# Mutations in a minibinder designed against a Cryptosporidium Roadblock/LAMTOR2 protein

The target is a Roadblock/LAMTOR2 domain-containing protein from Cryptosporidium, and the sequence used may represent one domain of it. The site comprises the edge and face of a beta sheet, together with neighboring helices and loops.

Target sequence: MTIFKESLNSNDLNETLSRIKGKKGVVGIIILKSDNMTPLISTFDKKTSRSYTDCIKEIVKCANVFGVQGSNNVQLIRLHFKSQIVLIAPDKNFTFLAVQDTVI

Starting binder, 71 residues: MSEPEYIEIDYPGLIVIIFFDGNPVVYYDPKTGKFIYLPSSSDNPEAPIKEPKEEYEEFKEWFEELKKLLK

The two are predicted to dock like this:
Amino acid sequence: MTIFKESLNSNDLNETLSRIKGKKGVVGIIILKSDNMTPLISTFDKKTSRSYTDCIKEIVKCANVFGVQGSNNVQLIRLHFKSQIVLIAPDKNFTFLAVQDTVI
Amino acid sequence: MSEPEYIEIDYPGLIVIIFFDGNPVVYYDPKTGKFIYLPSSSDNPEAPIKEPKEEYEEFKEWFEELKKLLK
Repeated sequence: MTIFKESLNSNDLNETLSRIKGKKGVVGIIILKSDNMTPLISTFDKKTSRSYTDCIKEIVKCANVFGVQGSNNVQLIRLHFKSQIVLIAPDKNFTFLAVQDTVI
Repeated sequence: MSEPEYIEIDYPGLIVIIFFDGNPVVYYDPKTGKFIYLPSSSDNPEAPIKEPKEEYEEFKEWFEELKKLLK
């Protein structure tokens, strides 16, 4: 668990993140600030969190530009890897990212 | 982090599928089930994309739960 913004840290949040991470196939979760796509709280270490958020920032930026040209808002992004899927849900204030194994 | 095999982007009424090398880019209309491939080719695969799975629905539920805790 890595806390990037201490003011968001709470026992209820940590308990909920731990429960979700304990679910089948869940590798990890990152909560990002939608303004600049920076991590706020992550179940990964700092290095791994930054690796994901750096990649995600560019993908979300491109998706938003494409959607504006078509007058559409991004609802979900799915990155399909050989053994994992990365799910990204942009929202007004927070962006939610989950990594799940697709192979048991 | 390895390179993804493909990326799906959900917009209202449209799903855009982008393969790793950007070829093809596929526009999927979930209302009609129709695919449009760019570049267009006579050998384009049929219906390679599946509808969202239960994992996506759980993911949305997790996000809603977390948002309540974040205010």

The binder's first strand pairs with the target's strand at Q75 to H80, while its helix lies across the sheet and against the target helix bearing T16 and I20. All structures and outcomes here are computed, and none has been tested experimentally. Each trial mutates the working design, the best so far, and is compared with it.

## Trial 1

D10->H/Y56->I/F59->Q/K71->S gives a better predicted binder and becomes the working design. On the first strand, H10 keeps the backbone pairing but packs against target R78 instead of forming a salt bridge. In the helix, I56 also meets R78, whereas the tyrosine touched target L76. Q59 gives up most of a broad hydrophobic contact for hydrogen bonds to target R78 and Q100, and binder F63 takes up packing against target L76 and L87. S71 makes no lasting contact. The gain may reflect a better fit around R78, but no mutation is isolated.

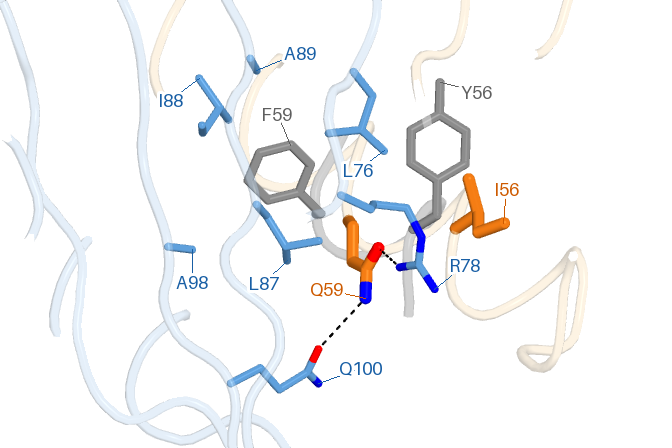
F59->Q and Y56->I with target L76, R78, L87 and Q100, showing old side chains in gray, new ones in orange and target residues in blue. Throughout, dashed lines are the polar contacts of just the one model drawn; the discussion ignores those that don't recur across predictions.

## Trial 2

With S2->V/E8->T the prediction is essentially unchanged, and the working design stands. Binder position 2 only grazes target F81 either way. T8 loses the salt bridge to target R78 but retains the backbone pairing and a hydrogen bond to target H80, suggesting that the charge is dispensable.

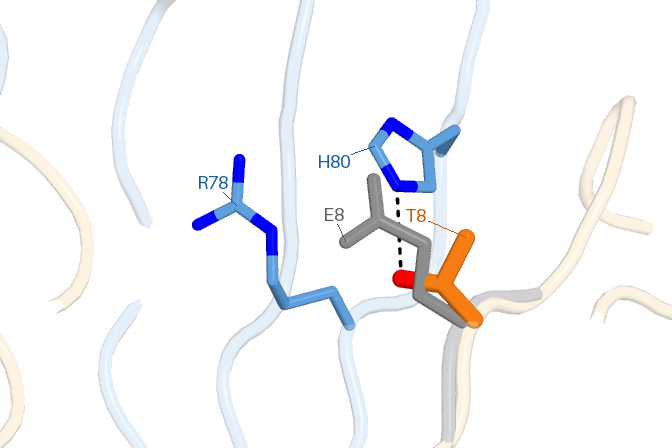
E8->T with target R78 and H80.

## Trial 3

S2->N/K60->R comes out ahead in the prediction and is carried forward. N2 remains peripheral. In the binder helix, the lysine lay against target L76, whereas R60 reaches Q75, a polar partner suited to its guanidinium group. Binder P12 also gains contact with target N73. R60 is the likelier contributor, although it is not tested alone.

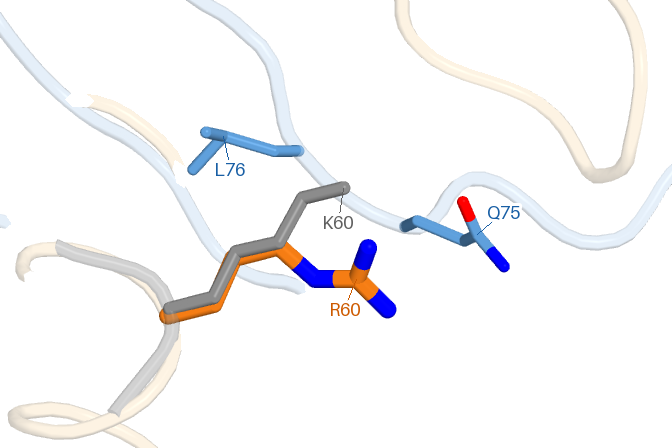
K60->R with target Q75 and L76.

## Trial 4

The modelled interface deteriorates sharply with H10->N/I18->A, which is discarded. N10 adds a hydrogen bond to the backbone of target L76 but no longer packs against R78. On the binder's second strand, A18 is too short to reach target F66 as the isoleucine did. Either loss of packing could be responsible.

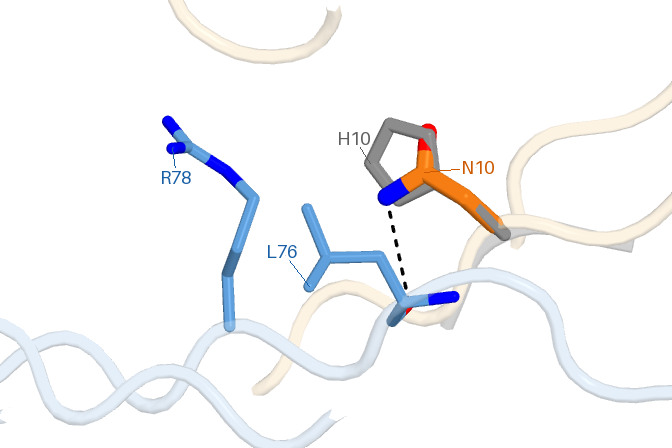
H10->N with target L76 and R78.

## Trial 5

P48->K/K50->L yields a poorer predicted binder and is not kept. Neither loop position has a steady contact with the target before or after, so the contacts offer no explanation. Removing the proline might loosen the binder's own loop.

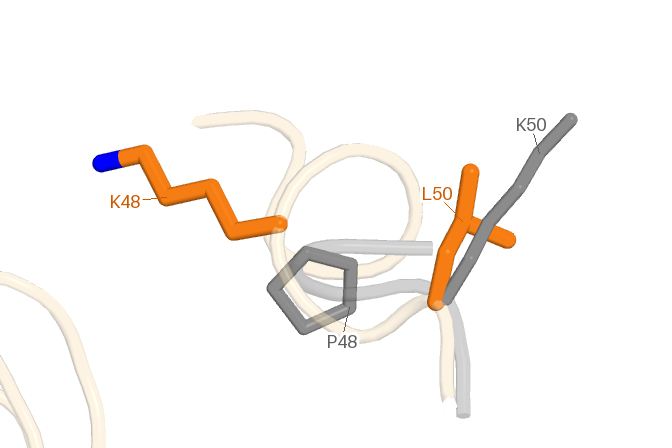
P48->K and K50->L, with no target residue close enough to draw.

## Trial 6

P52->E/S71->N comes out level in the prediction and is not adopted. Binder E52 forms a salt bridge with target R78, which the proline only brushed, while the terminal N71 stays free. Binder R60 loses its packing against target Q75. The added charge pair brings no evident net benefit.

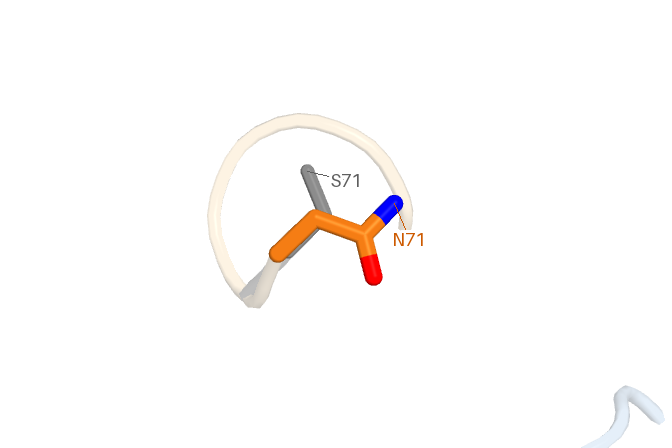
S71->N, with no target residue close enough to draw.

## Trial 7

E8->S/Q59->Y is predicted to destabilize the complex strongly and is dropped. Binder S8 keeps the same hydrogen bonds as the tolerated threonine of trial 2. Y59 still touches target L87 but loses the glutamine's hydrogen bonds to R78 and Q100, and binder R60 and F63 lose contacts too. This points toward the bulky tyrosine, though serine's weaker preference for strands may contribute.

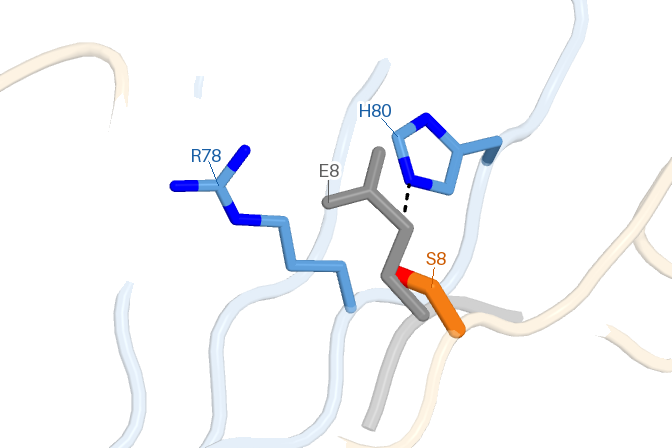
E8->S with target R78 and H80.

## Trial 8

Y6->H/H10->K falls far behind in the prediction and is rejected. Both first-strand positions lose all steady contact, including their backbone pairing with target H80, Q75 and L76, and the binder shifts its pose. Repulsion between K10 and target R78 is plausible, but cannot be separated from the replacement of the tyrosine.

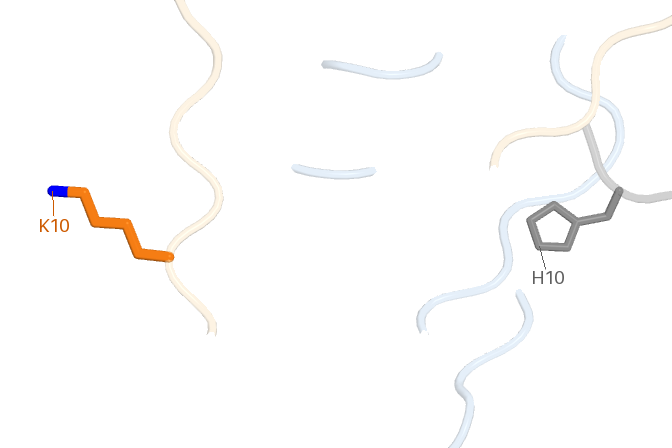
H10->K, with the old binder laid onto the new pose and no target residue close enough to draw.

## Trial 9

E3->Y/P4->L/Y6->I/E65->D makes a much poorer predicted binder and is set aside. Y3 only skims the target, and L4 adds contact with target L79, but binder M1 loses its packing against target Y52 and F81. I6 remains paired with target H80 without the tyrosine's additional hydrogen bond. In the helix, D65 keeps the salt bridge to target R19 but leaves T16. A disturbed amino-terminal segment is one possible cause.

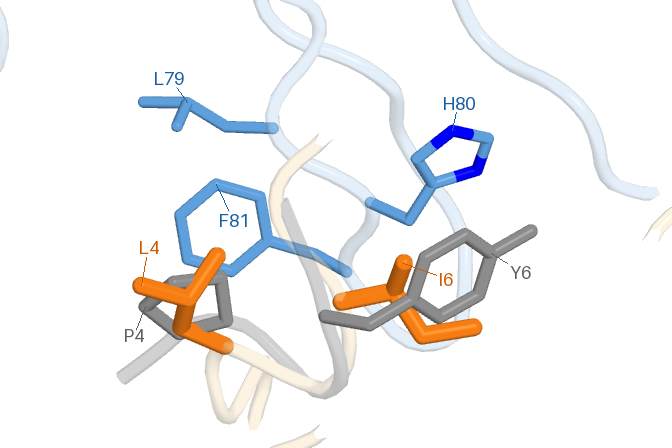
Y6->I and P4->L with target L79, H80 and F81.

## Trial 10

The modelled interface improves with F20->P/E46->A, giving a new working design. Both positions lie in binder loops and make no steady target contact in either form. Binder M1 gains packing against target C55. The benefit is presumably indirect, perhaps through proline restricting a loop.

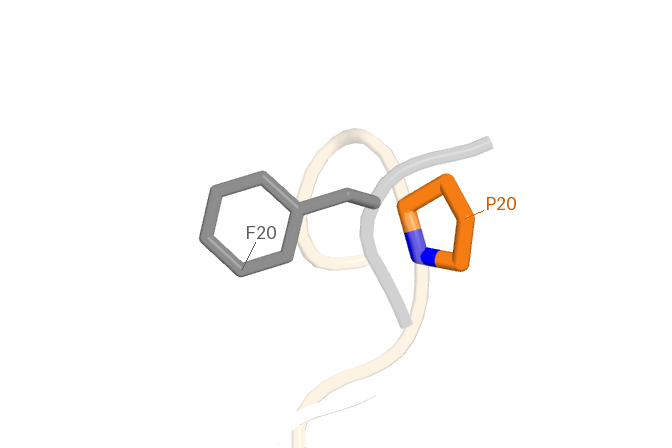
F20->P, with no target residue close enough to draw.

## Trial 11

L14->R/I18->F/E55->D/L69->T comes out behind in the prediction and is not retained. R14 stays clear of the target, F18 preserves contact with target F66, and D55 gains a salt bridge to target R78. Near the end of the binder helix, T69 still touches target D12 and L13 but hydrogen-bonds to T16 instead of packing against it. Binder H10 and R60 lose packing against target R78 and Q75, respectively, which the new polar bonds may fail to offset.

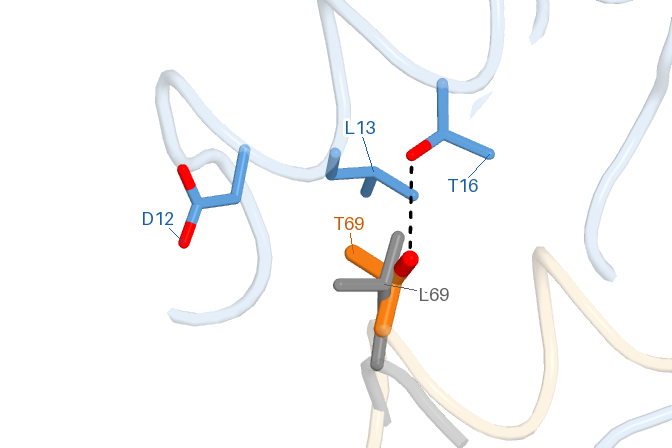
L69->T with target D12, L13 and T16.

## Trial 12

I9->K/E55->L/E65->D/L70->V is predicted to destabilize the complex greatly, so the working design stays. Binder I9 packed against target A63 and V74, whereas K9 makes no steady contact, and nearby Y11 and P12 lose contacts as well. L55 remains marginal, D65 again leaves target T16, and V70 exchanges target I31 for L13. A charge at the hydrophobic position 9 is the most plausible culprit.

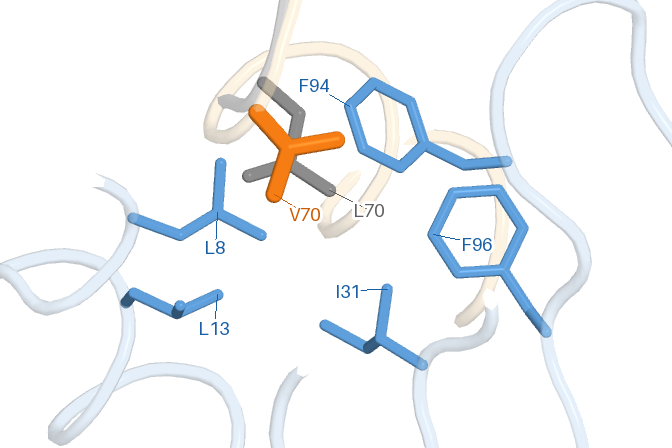
L70->V with target L8, L13, I31, F94 and F96.

## Trial 13

Y6->V/F63->D is a far poorer predicted binder and is discarded. V6 keeps its backbone pairing and packing with target H80. The helix residue F63 covered target L76, L87, A89, F96 and A98, but D63 holds none of them, and binder H10, I56 and Q59 lose contacts with target R78. A short, charged side chain probably cannot fill this hydrophobic patch, although the valine may share the blame.

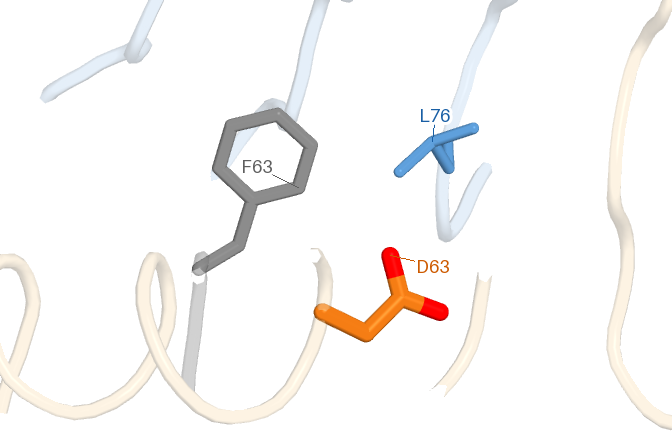
F63->D with target L76, the old binder being laid onto the new pose.

## Trial 14

E65->K/L70->I leaves the modelled interface about as good as before and is not adopted. Binder K65 still packs against target T16 but loses the salt bridge to R19. I70 preserves contact with target I31, F94 and F96 and adds L8. The helix apparently tolerates both this charge reversal and a hydrophobic exchange of equal size.

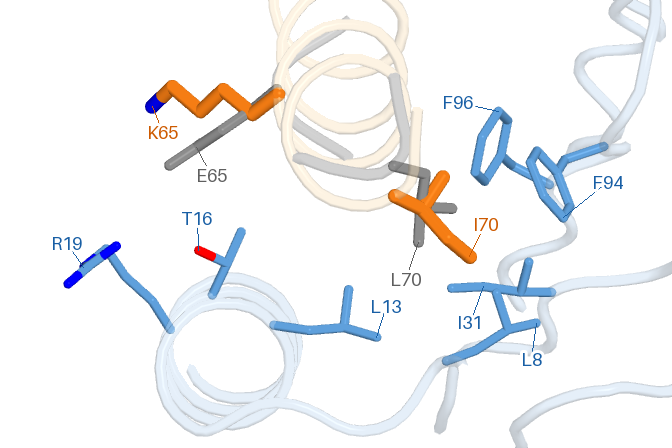
L70->I and E65->K with target L8, T16, R19, I31, F94 and F96.

## Trial 15

Under Y11->S/F63->K the modelled interface deteriorates severely, and neither mutation is kept. Binder Y11 packed against target G67 and V74 and hydrogen-bonded to the backbone of A63 and G67, whereas serine hardly reaches the surface. K63 gains a salt bridge to target D91 and a hydrogen bond to the P90 backbone, but abandons L76, L87 and A98. These bonds appear to be poor compensation for the lost aromatic packing.

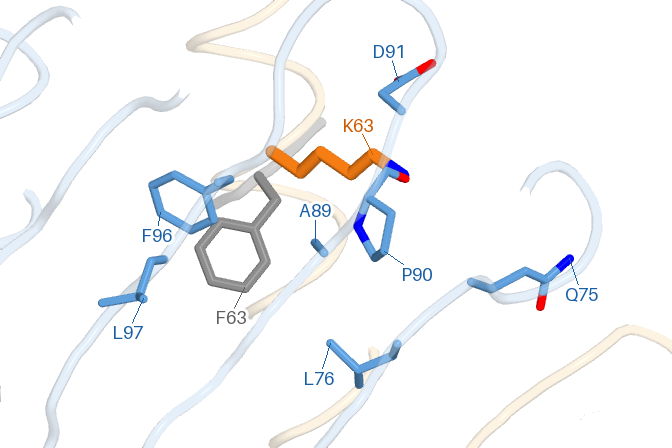
F63->K with target L76, A89, P90, D91 and F96.

## Trial 16

H10->Y/E58->D makes no appreciable difference to the prediction, and the working design stands. Like histidine, Y10 pairs with the target strand and packs against L76 and R78, consistent with a flat ring suiting this position. In the binder helix, D58 loses only a glancing contact with target K23.

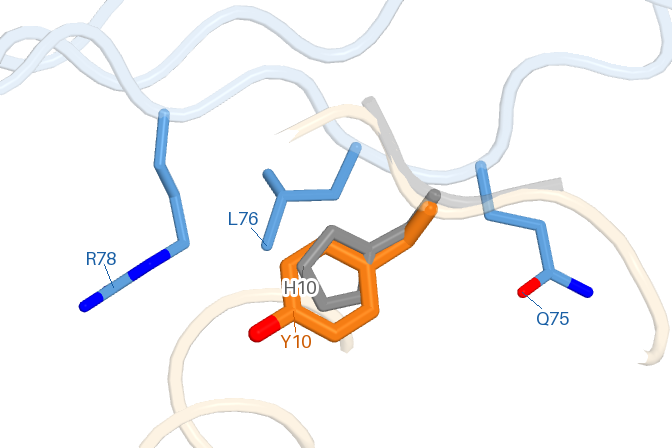
H10->Y with target Q75, L76 and R78.

## Trial 17

E3->D/E5->S is predicted neither to stabilize nor to destabilize the complex, and is not carried forward. Binder position 3 still skims target F81. Position 5 bonds to target H80 through its backbone, which probably explains why serine serves as well as glutamate.

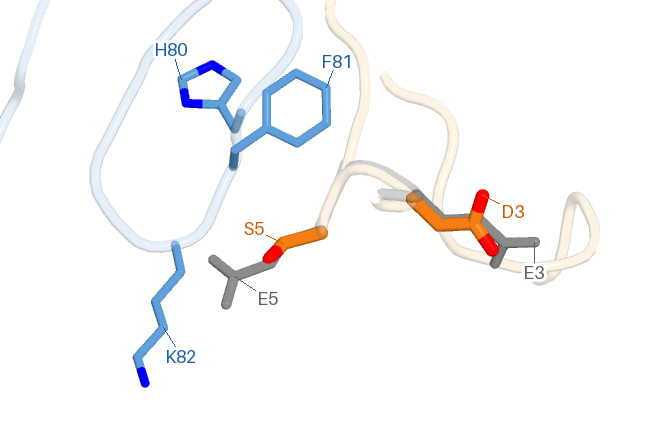
E5->S and E3->D with target H80, F81 and K82.

## Trial 18

H10->Q/I56->A comes out far behind in the prediction and is rejected. Q10 keeps the strand pairing but, like N10, loses packing against target R78. The smaller A56 still touches R78, while binder R60 loses its hydrogen bond to target Q75. The result fits a preference for a ring at position 10, although every substitution there is accompanied by other mutations.

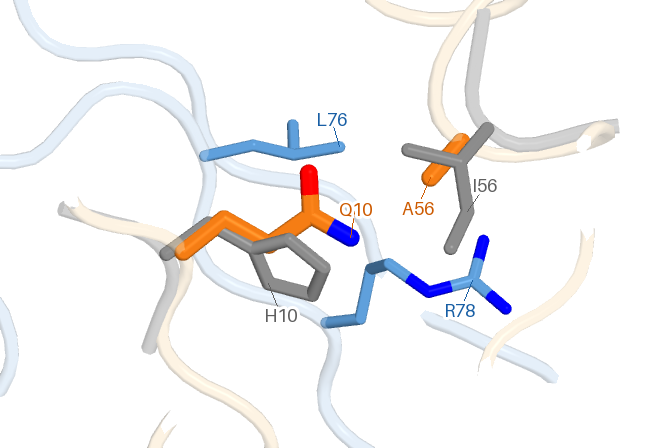
H10->Q and I56->A with target L76 and R78.

## Trial 19

Y6->F/E65->G is an equally good predicted binder, so the working design is unchanged. F6 retains backbone pairing and packing with target H80, losing only the additional hydrogen bond. G65 gives up both target T16 and R19. Those interactions seem dispensable, which suggests that D65 was not the main problem in trials 9 and 12.

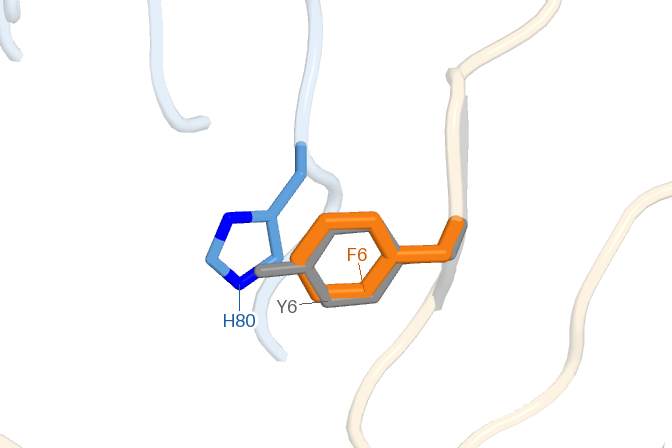
Y6->F with target H80.

## Final design and what the predictions favor

The best design comes from trial 10 and carries S2->N/D10->H/F20->P/E46->A/Y56->I/F59->Q/K60->R/K71->S. It is a far better predicted binder than the starting design, and its interface is modelled with confidence.

Final sequence: MNEPEYIEIHYPGLIVIIFPDGNPVVYYDPKTGKFIYLPSSSDNPAAPIKEPKEEIEEQREWFEELKKLLS

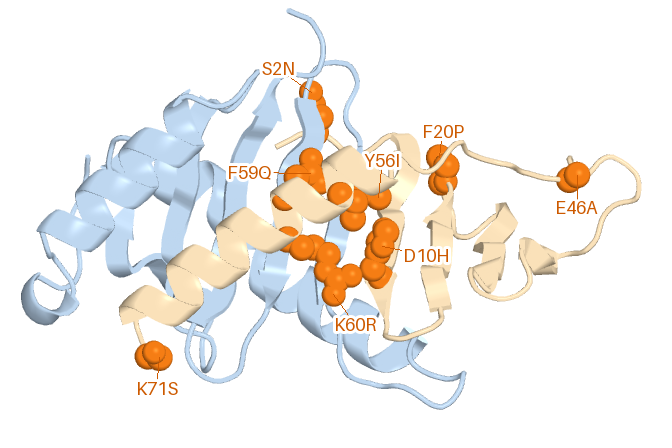
The whole final complex, with the target in pale blue, the binder in pale orange and side chains that differ from the start as orange spheres.

Because mutations come in groups, preferences at single positions remain inferences. The predictions favor a binder strand paired with target Q75 to H80, with tyrosine or phenylalanine at position 6 against H80 and histidine or tyrosine at position 10 against L76 and R78. They also favor hydrophobic I9 and aromatic Y11 on the binder beside target A63, G67 and V74, and a sizable nonpolar residue at position 18 against target F66.

In the binder helix, they favor F63 on the sheet's hydrophobic face, I56 and polar Q59 beside target R78, and R60 reaching target Q75. Binder W62 and L66, which are never varied, cover target I20, while L69 and a leucine or isoleucine at position 70 continue the nonpolar contact.

Salt bridges from binder positions 8 and 65 appear optional, and extra ones to target R78 bring no evident predicted gain. The changes to avoid are charges at binder positions 9 and 63, lysine or an amide at position 10, and smaller side chains in place of the aromatic residues packed against the target.